Biochemist: The target is the DUF1064 domain-containing protein from Gammaproteobacteria, with this sequence: MRTRYGFRSAPAPKFKNVRTEVDGLRFDSKKEAARYVELKRLRAAGEVLWFIRQPTFDLPGGIRYRADFLVVLAAGGVRVEDVKSRGTRTRVYINKVKQVKALYGVEVTEV
The binder is a 69-residue minibinder, which starts as: QARIYIPQDNYEFVLIKSDGKWYLEVYKYDDDSDDKTEYLAIEYAKNSPNTLKYLLNVAYKFLKDLEKQ

In silico complex, binder last:
Amino acid sequence: MRTRYGFRSAPAPKFKNVRTEVDGLRFDSKKEAARYVELKRLRAAGEVLWFIRQPTFDLPGGIRYRADFLVVLAAGGVRVEDVKSRGTRTRVYINKVKQVKALYGVEVTEV
Amino acid sequence: QARIYIPQDNYEFVLIKSDGKWYLEVYKYDDDSDDKTEYLAIEYAKNSPNTLKYLLNVAYKFLKDLEKQ
């Protein structure tokens, strides 16, 4: 096998990690899966009207940002949520979140 | 151009900001094809902080109306 493939294509064995599949959907972490379950509960309770997994935002320069969730609240607000970035905030991530706010008027909430 | 791609079931909602206008496009993917059918295309000329929220509510209502069929 060429080293390029082995080094680049399997950085994290997410399918080997503990149960990160819920409702037939695969999640990058247990924390993300738990948030999905909580959003379902909030929707059933009427606090969340609608939520979407993995919204993708185009940014200048052909760059993209993909959040974990987009949440439409019954109270009339819209939240973009990123579950796994609070403890590992990079300069690239911070700049993307700032661009999302500037271009789309949406704050990204770290959950 | 600024775009937000929102996959939902076999639909894709695309919010597009271009030339001082916002657009909402809704596509449906056929189960047996890679082709997609455009179901809704609207233009909203006002570019304000609330335009994204408005278009997301339009997308939500569109999905809810489809679920009633």
């Amino acid at each position: 096998m060429r080293t390029r493939y082995g080094f680049r294509s399997a950085p994290a064995p997410k399918f080997k990690n503990v149960r990160t599949e819920v409702d037939g959907l695969r999640f990058d972490s247990k924390k993300e899966a738990a948030r999905y379950v909580e959003l379902k509960r909030l929707r059933a309770a009427g606090e969340v009207l609608w939520f979407i997994r993995q919204p993708t935002f185009d940014l200048p320069g052909g760059i993209r940002y993909r959040a974990d969730f987009l949440v439409v609240l019954a109270a009339g607000g819209v939240r973009v949520e990123d579950v796994k970035s609070r403890g590992t905030r990079t300069r690239v991530y911070i700049n993307k979140v700032k661009q999302v706010k500037a271009l789309y008027g949406v704050e990204v909430t770290e959950v | 151009q600024a775009r937000i791609y929102i996959p939902q079931d076999n639909y894709e909602f695309v919010l597009i900001k271009s030339d001082g206008k916002w657009y909402l496009e809704v596509y449906k993917y056929d189960d047996d094809s890679d082709d997609k059918t455009e179901y809704l295309a609207i233009e909203y000329a006002k570019n304000s902080p609330n335009t994204l929220k408005y278009l997301l509510n339009v997308a939500y209502k569109f999905l809810k109306d489809l679920e009633k069929q």
Every structure and every binding effect discussed here is a computed prediction; nothing has been measured.
Round 1 pairs two mutations in the binder, Ala2→His on strand 1 and Asp31→Asn in a loop. True or false: together they strengthen binding to the target.

Structural biologist: True; binding is predicted to improve plainly, so both mutations enter the parent sequence. Ala2 rests against target Tyr104, while His2 reaches both Leu103 and Tyr104. A larger, aromatic side chain probably covers more of that surface than a methyl group can. Residue 31 has no lasting target contact before or after. Elsewhere, binder Glu12 gains a salt bridge with target Arg2, and binder Tyr27 packs there too. The pair was tested together, so His2 can't be given sole credit.

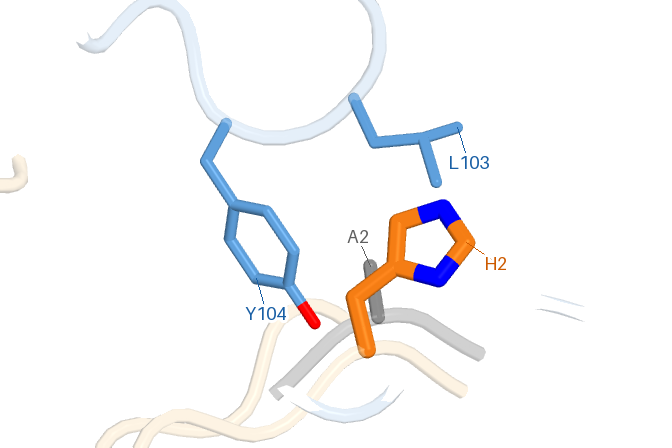
Ala2→His in close-up, with the old side chain in gray, the new one in orange and target residues Leu103 and Tyr104 in blue. Throughout, dashed lines are the polar contacts of just the one model drawn; a bond that most other predictions lack is treated as absent in the text.

Biochemist: Round 2 puts Trp at two binder positions: Glu12→Trp on strand 2 and Ala59→Trp on helix 1. Is the interaction with the target likely to be reinforced?

Structural biologist: No, it is likely undermined, and by a large margin; the parent sequence stands. Glu12 forms a salt bridge with target Arg2, and Trp12 has no lasting contact to replace it. Ala59 lies against target Trp50, as does Trp59, but the binder shifts in the model. My inference is that Trp is too bulky for the space Ala59 occupies. Contacts from binder Tyr27 to Arg2 and from binder Tyr60 to Leu49 disappear as well. The two changes can't be separated.

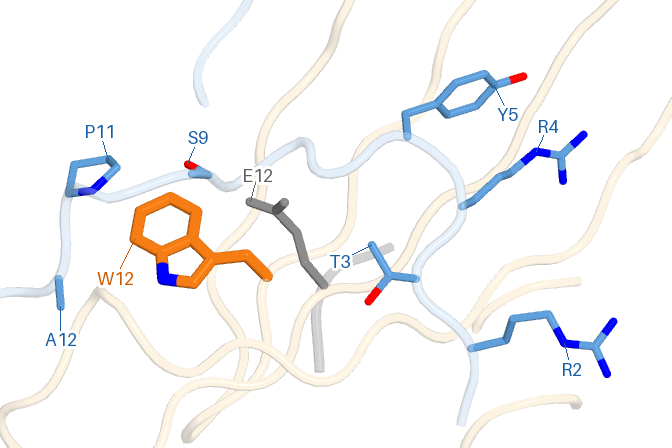
Glu12→Trp in close-up, with target residues including Arg2, Thr3, Arg4 and Tyr5.

Biochemist: Round 3 has Tyr5→Glu on strand 1 and Leu52→Phe on helix 1. Estimate whether the pair improves, impairs or maintains binding.

Structural biologist: It likely impairs binding, again severely, so neither mutation is kept. In the parent sequence, Tyr5 pairs backbone to backbone with target Thr56, packs on Thr56, Asp58 and Arg64, and hydrogen-bonds to Asp58. Leu52 only grazes Tyr104 and Val106. The mutant's predicted complex is too uncertain to read new contacts from. One plausible reason is that Glu5 brings a negative charge close to the negative Asp58 and gives up the aromatic ring. Phe52 may contribute too.

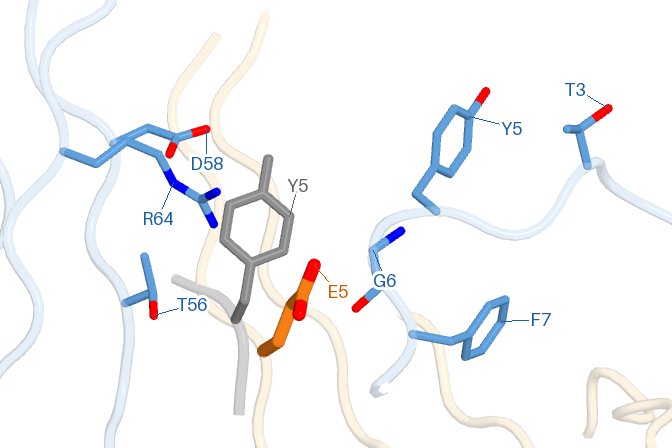
Tyr5→Glu in close-up, with target residues including Thr56, Asp58 and Arg64.

Biochemist: Round 4 combines Ile4→Tyr on strand 1 with Val14→Asp on strand 2. True or false: this strengthens binding.

Structural biologist: False; binding is predicted to get much weaker, and the parent sequence is unchanged. Ile4 packs on target Phe57 and Tyr104, whereas Val14 has no lasting target contact. The model gives no trustworthy placement for the mutant, so its contacts can't be compared. Tyr4 may be too large for a site that holds Ile, but Asp14 adds a charge where there was a greasy side chain, and either could be responsible.

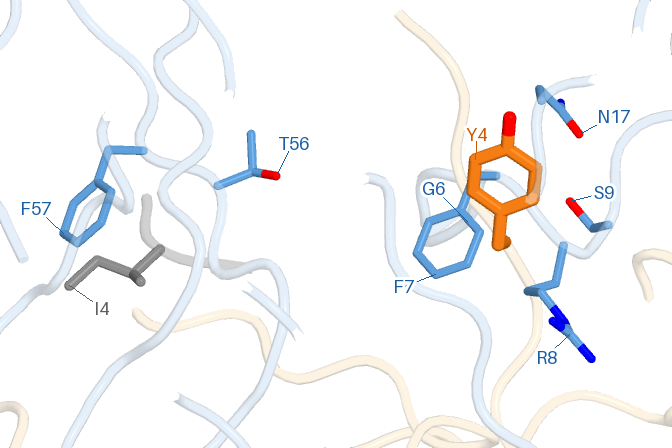
Ile4→Tyr in close-up, with the variant laid onto the earlier design's pose and target residues including Thr56 and Phe57.

Biochemist: Round 5 is Arg3→Lys on strand 1 with Tyr44→Arg in a loop. Is the interaction likely to be reinforced?

Structural biologist: No, it is likely left as is, and the parent sequence carries on. Arg3 makes a backbone pairing with target Asp58, packs on that residue, and forms a hydrogen bond from its own backbone to Tyr104. Lys3 keeps all of this. Both side chains are positive, which plausibly suits the acidic Asp58. Residue 44 has no steady contact in either version. Binder Tyr27 does lose its packing on Arg2, with no clear predicted cost.

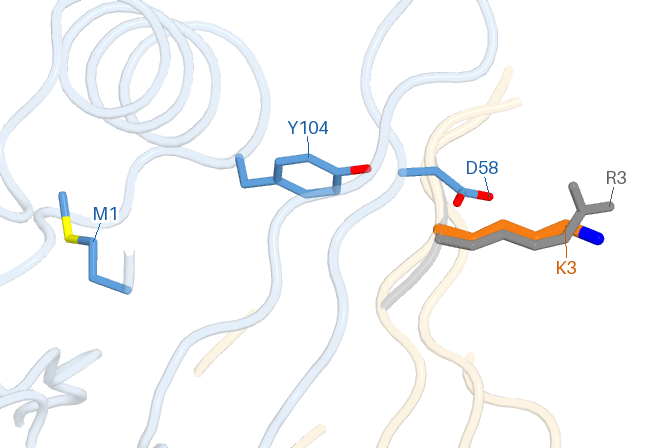
Arg3→Lys in close-up, with target residues Met1, Asp58 and Tyr104.

Biochemist: Round 6 changes two positions on helix 1, Lys53→Val and Ala59→Gly. Does this improve, impair or maintain binding?

Structural biologist: It likely impairs binding, so the parent sequence stays. Lys53 packs on target Gly76 and Val78; Val53 packs on Gly77 and Val78. Ala59 touches Trp50, and Gly59, having no side chain, loses that contact. This loss may explain part of the decline, but the whole binder also shifts. Binder Leu56 leaves Leu70, and the contacts to Arg2 vanish, while binder Asn57 gains a hydrogen bond to Trp50. The blame can't be divided between the two mutations.

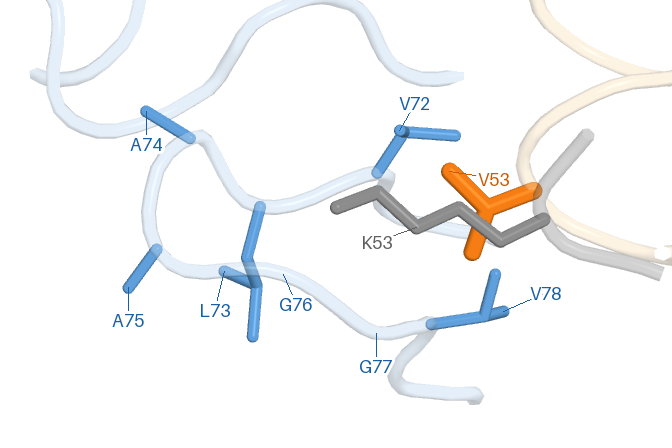
Lys53→Val in close-up, with target residues including Gly76, Gly77 and Val78.

Biochemist: Round 7 joins Ile4→Leu on strand 1 to Lys53→Arg on helix 1. True or false: binding gets stronger.

Structural biologist: False; binding is predicted to be essentially unchanged, and neither mutation is adopted. Leu4 holds on to target Phe57 but drops Tyr104. Arg53 packs on Gly76, Gly77 and Val78, and its side chain adds hydrogen bonds to the backbones of Leu73 and Gly77. Perhaps these gains offset losses elsewhere: binder Trp22 comes off Tyr104, and binder Glu12 and Tyr27 both lose Arg2 as the binder shifts.

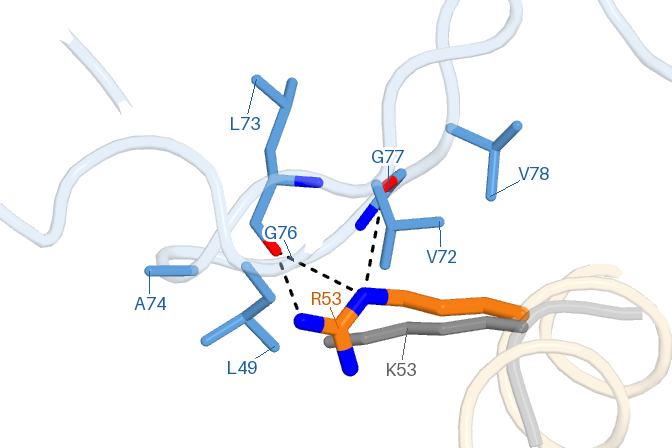
Lys53→Arg in close-up, with target residues including Leu73, Gly76, Gly77 and Val78.

Biochemist: Round 8 is Lys17→Arg on strand 2 with Tyr29→Met on strand 3. Is the interaction likely to be reinforced?

Structural biologist: No, the prediction leaves it about where it was, so the parent sequence remains. The side chain of Lys17 hydrogen-bonds to the backbone of target Leu103, and Arg17 does the same, as a similar polar, positive group reasonably could. Tyr29 merely brushes target Arg4, and Met29 has no stable contact. The binder moves somewhat, and Tyr27 loses Arg2.

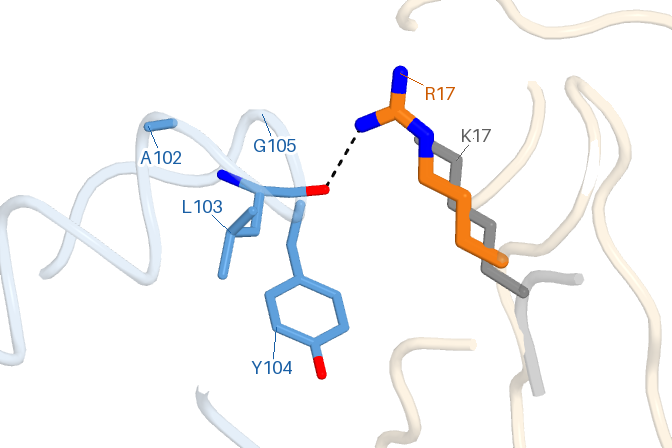
Lys17→Arg in close-up, with target residues including Leu103 and Tyr104.

Biochemist: Round 9 returns to strand 1 with Arg3→Ile, alongside Trp22→Tyr on strand 3. What is your estimate: improves, impairs or maintains?

Structural biologist: It likely impairs binding, and heavily; the parent sequence is kept. Arg3 engages target Asp58 and Tyr104, and Trp22 also packs on Tyr104. The mutant complex is modelled too poorly to show what replaces those contacts. Ile3 removes the positive charge beside Asp58, which is a plausible cause, since Lys3 was tolerated. The smaller ring of Tyr22 could matter as well.

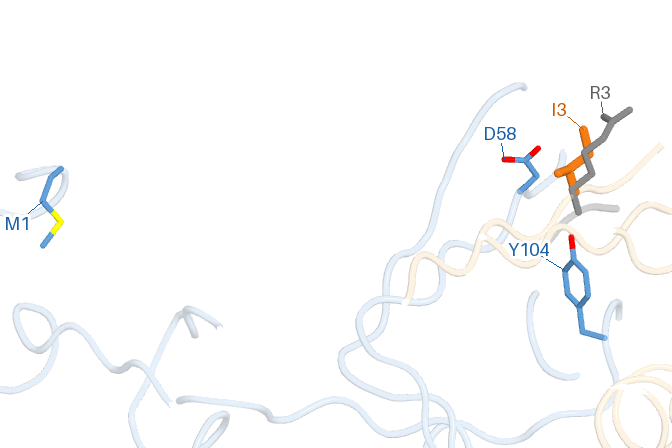
Arg3→Ile in close-up, with target residues Met1, Asp58 and Tyr104.

Biochemist: Round 10 tries Arg3→Met with Gln8→Val, both on strand 1. True or false: the pair strengthens binding.

Structural biologist: False; binding is predicted to get weaker, and the parent sequence holds. Met3 retains the backbone pairing and packing with target Asp58 and the backbone hydrogen bond to Tyr104. What it lacks is Arg3's charge, which may count even though the listed contacts match. Gln8 skims Trp50, Phe51 and Ile52; Val8 reaches only Ile52. The binder also shifts, and Ala59 loses Trp50, so Met3 isn't isolated as the cause.

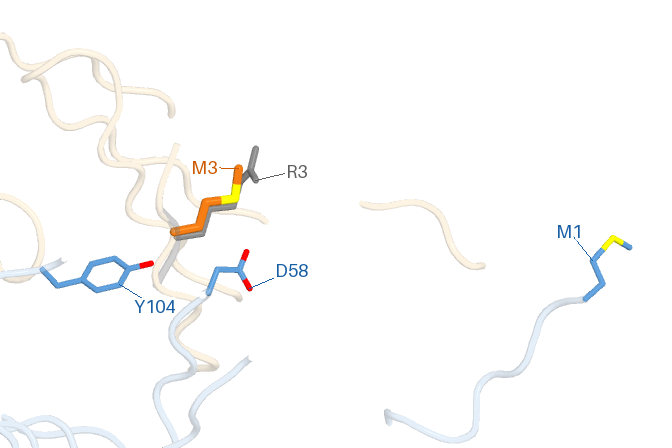
Arg3→Met, tested with Gln8→Val, in close-up with target residues Met1, Asp58 and Tyr104.

Biochemist: Round 11 keeps Arg3→Met but pairs it with Tyr29→Phe on strand 3. Is the interaction likely to be reinforced?

Structural biologist: No, it is likely undermined, and the parent sequence goes forward unaltered. Met3 again preserves the contacts of Arg3 with target Asp58 and Tyr104, yet the prediction falls again. The missing positive charge fits both results. Phe29 loses the slight touch on Arg4 that Tyr29 has, binder Glu12 loses its salt bridge with Arg2, and binder Tyr60 leaves Leu49.

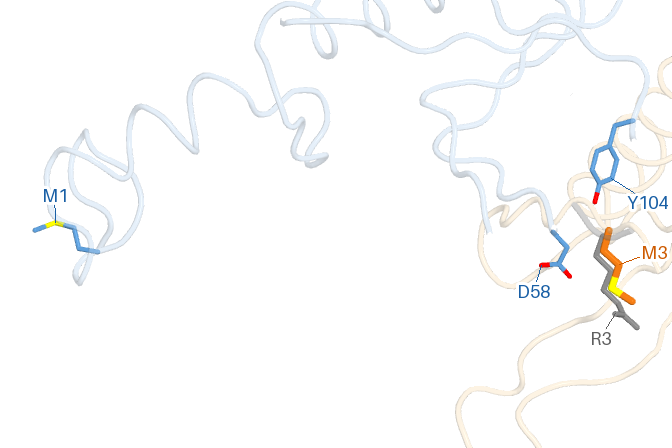
Arg3→Met, tested with Tyr29→Phe, in close-up with target residues Met1, Asp58 and Tyr104.

Biochemist: Round 12 changes two aromatic residues on strand 3, Trp22→Met and Tyr27→Asn. Improves, impairs or maintains?

Structural biologist: It likely impairs binding, so both aromatic residues stay. Trp22 packs on target Tyr104 and Tyr27 on target Arg2; neither Met22 nor Asn27 makes a lasting contact, and the salt bridge from Glu12 to Arg2 goes too. Lost aromatic packing is a reasonable explanation, though a partial one: in round 7 the same two contacts vanished without a clear penalty.

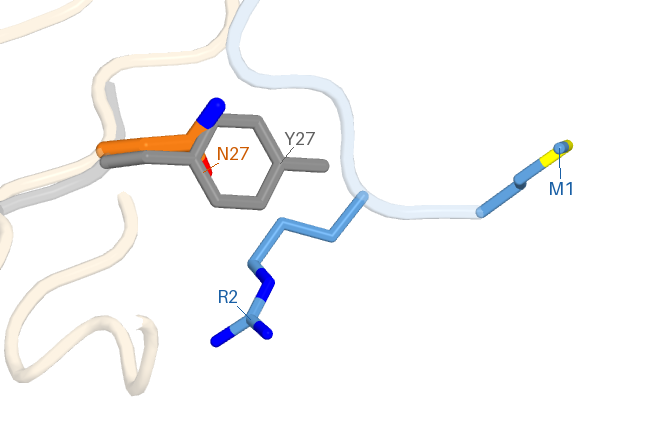
Tyr27→Asn in close-up, with target residues Met1 and Arg2.

Biochemist: Round 13 has Ile4→Leu on strand 1 again, now with Tyr29→Glu on strand 3. True or false: binding improves.

Structural biologist: False; the prediction is essentially level, and the parent sequence is retained. Leu4 packs on target Phe57 but not Tyr104, as before. Leu and Ile are similar in size and greasiness, which probably explains the tolerance. Glu29 has no steady contact where Tyr29 had only a faint one. The binder shifts, with Trp22 losing Tyr104 and the Arg2 contacts gone.

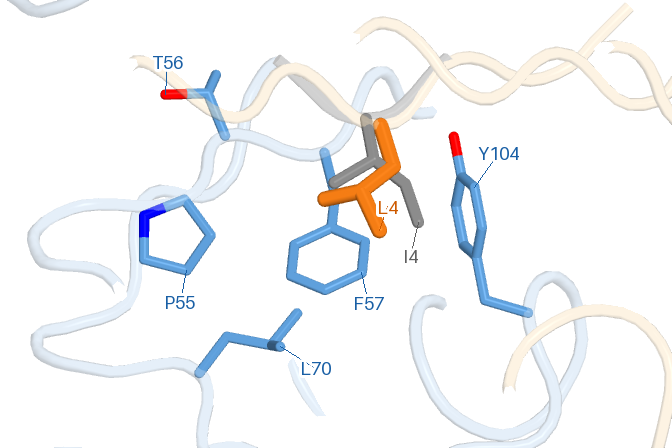
Ile4→Leu in close-up, with target residues including Phe57, Leu70 and Tyr104.

Biochemist: Round 14 is Ile6→Leu on strand 1 with Leu63→Asn on helix 1. Is the interaction likely to be reinforced?

Structural biologist: Yes, it is likely reinforced, by a plain margin, and both mutations join the parent sequence. Ile6 packs on target Ile52; Leu6 packs on Ile52 and Pro55, so the added greasy contact may help. Asn63 stays against Trp50, just as Leu63 did. The gain comes despite lost contacts from Glu12 to Arg2, Lys53 to Gly76 and Leu56 to Val72. Which mutation contributes more is unknown.

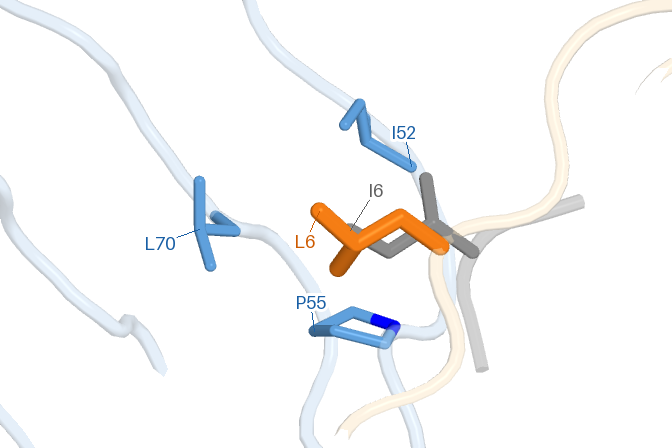
Ile6→Leu in close-up, with target residues Ile52, Pro55 and Leu70.

Biochemist: Round 15 tests Arg3→Lys on the new parent sequence, with Asp34→Glu in a loop. Improves, impairs or maintains?

Structural biologist: It likely maintains binding, and the parent sequence doesn't change. Lys3 reproduces Arg3's contacts with target Asp58 and Tyr104, again in keeping with a need for positive charge. Asp34 scarcely meets Thr3 and Arg4, while the longer Glu34 packs on Arg2. Binder Tyr5 gains a hydrogen bond to Arg64 and Gln8 packs on Ile52, but Lys53 loses Val78.

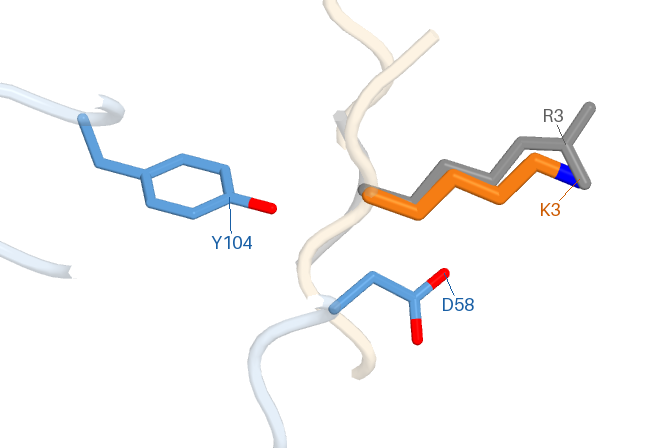
Arg3→Lys, tested with Asp34→Glu, in close-up with target residues Asp58 and Tyr104.

Biochemist: Round 16 is Pro7→Val on strand 1 with Leu56→Ile on helix 1. True or false: this strengthens binding.

Structural biologist: False; binding is predicted to stay about the same, so the mutations aren't taken up. Pro7 packs on target Tyr5, whereas Val7 just skirts Ile52 and Arg53. Ile56 keeps Leu56's packing on Leu70 and Val78, as a side chain of similar size and greasiness might. Leu6 gains Leu70 and Gln8 gains Ile52, but Lys17 loses its hydrogen bond to the Leu103 backbone.

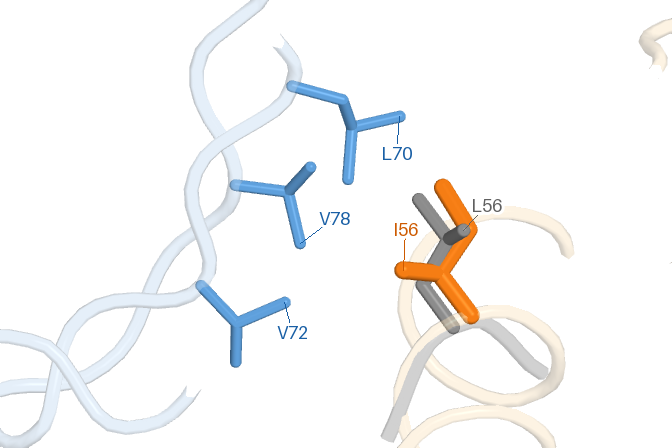
Leu56→Ile in close-up, with target residues Leu70, Val72 and Val78.

Biochemist: Which design finishes as the best, and how does it compare with the start?

Structural biologist: It is the parent sequence from round 14, with His2, Leu6, Asn31 and Asn63. It is predicted to bind far better than the starting design, and its modelled interface is confident. The sequence is: QHRIYLPQDNYEFVLIKSDGKWYLEVYKYDNDSDDKTEYLAIEYAKNSPNTLKYLLNVAYKFNKDLEKQ

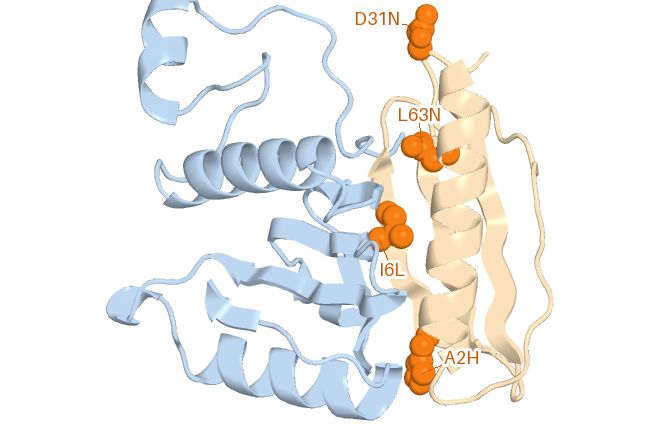
The whole final complex, with the target in pale blue, the binder in pale orange and the side chains that differ from the start as orange spheres.

Biochemist: So what does this target want from a binder?

Structural biologist: The predictions favor a strand 1 that pairs with the target's edge around Thr56 and Asp58. Position 3 should be positive: Arg and Lys do equally well beside Asp58, while Met and Ile fall short, though always with a partner mutation. Position 5 favors Tyr over Glu. Position 4 takes Ile or Leu against Phe57; Tyr there went badly, alongside Asp14. His2 over Leu103 and Tyr104, and Leu6 over Ile52 and Pro55, both belong to improving pairs.

On helix 1, position 59 favors a small Ala against Trp50, since both Trp and Gly accompanied losses. Position 56 wants a greasy Leu or Ile against Leu70 and Val78. Asn63 is compatible with Trp50. At position 53, Lys and Arg are safer choices than Val, though that evidence is confounded. Position 17 accepts Lys or Arg near the Leu103 backbone.

Trp22 is worth keeping against Tyr104, with some doubt about how much it contributes. Contacts with Arg2 deserve less weight, because they often disappear without a predicted penalty. Above all, avoid negative charge at position 5, uncharged side chains at position 3, and large changes of size at positions 4 and 59.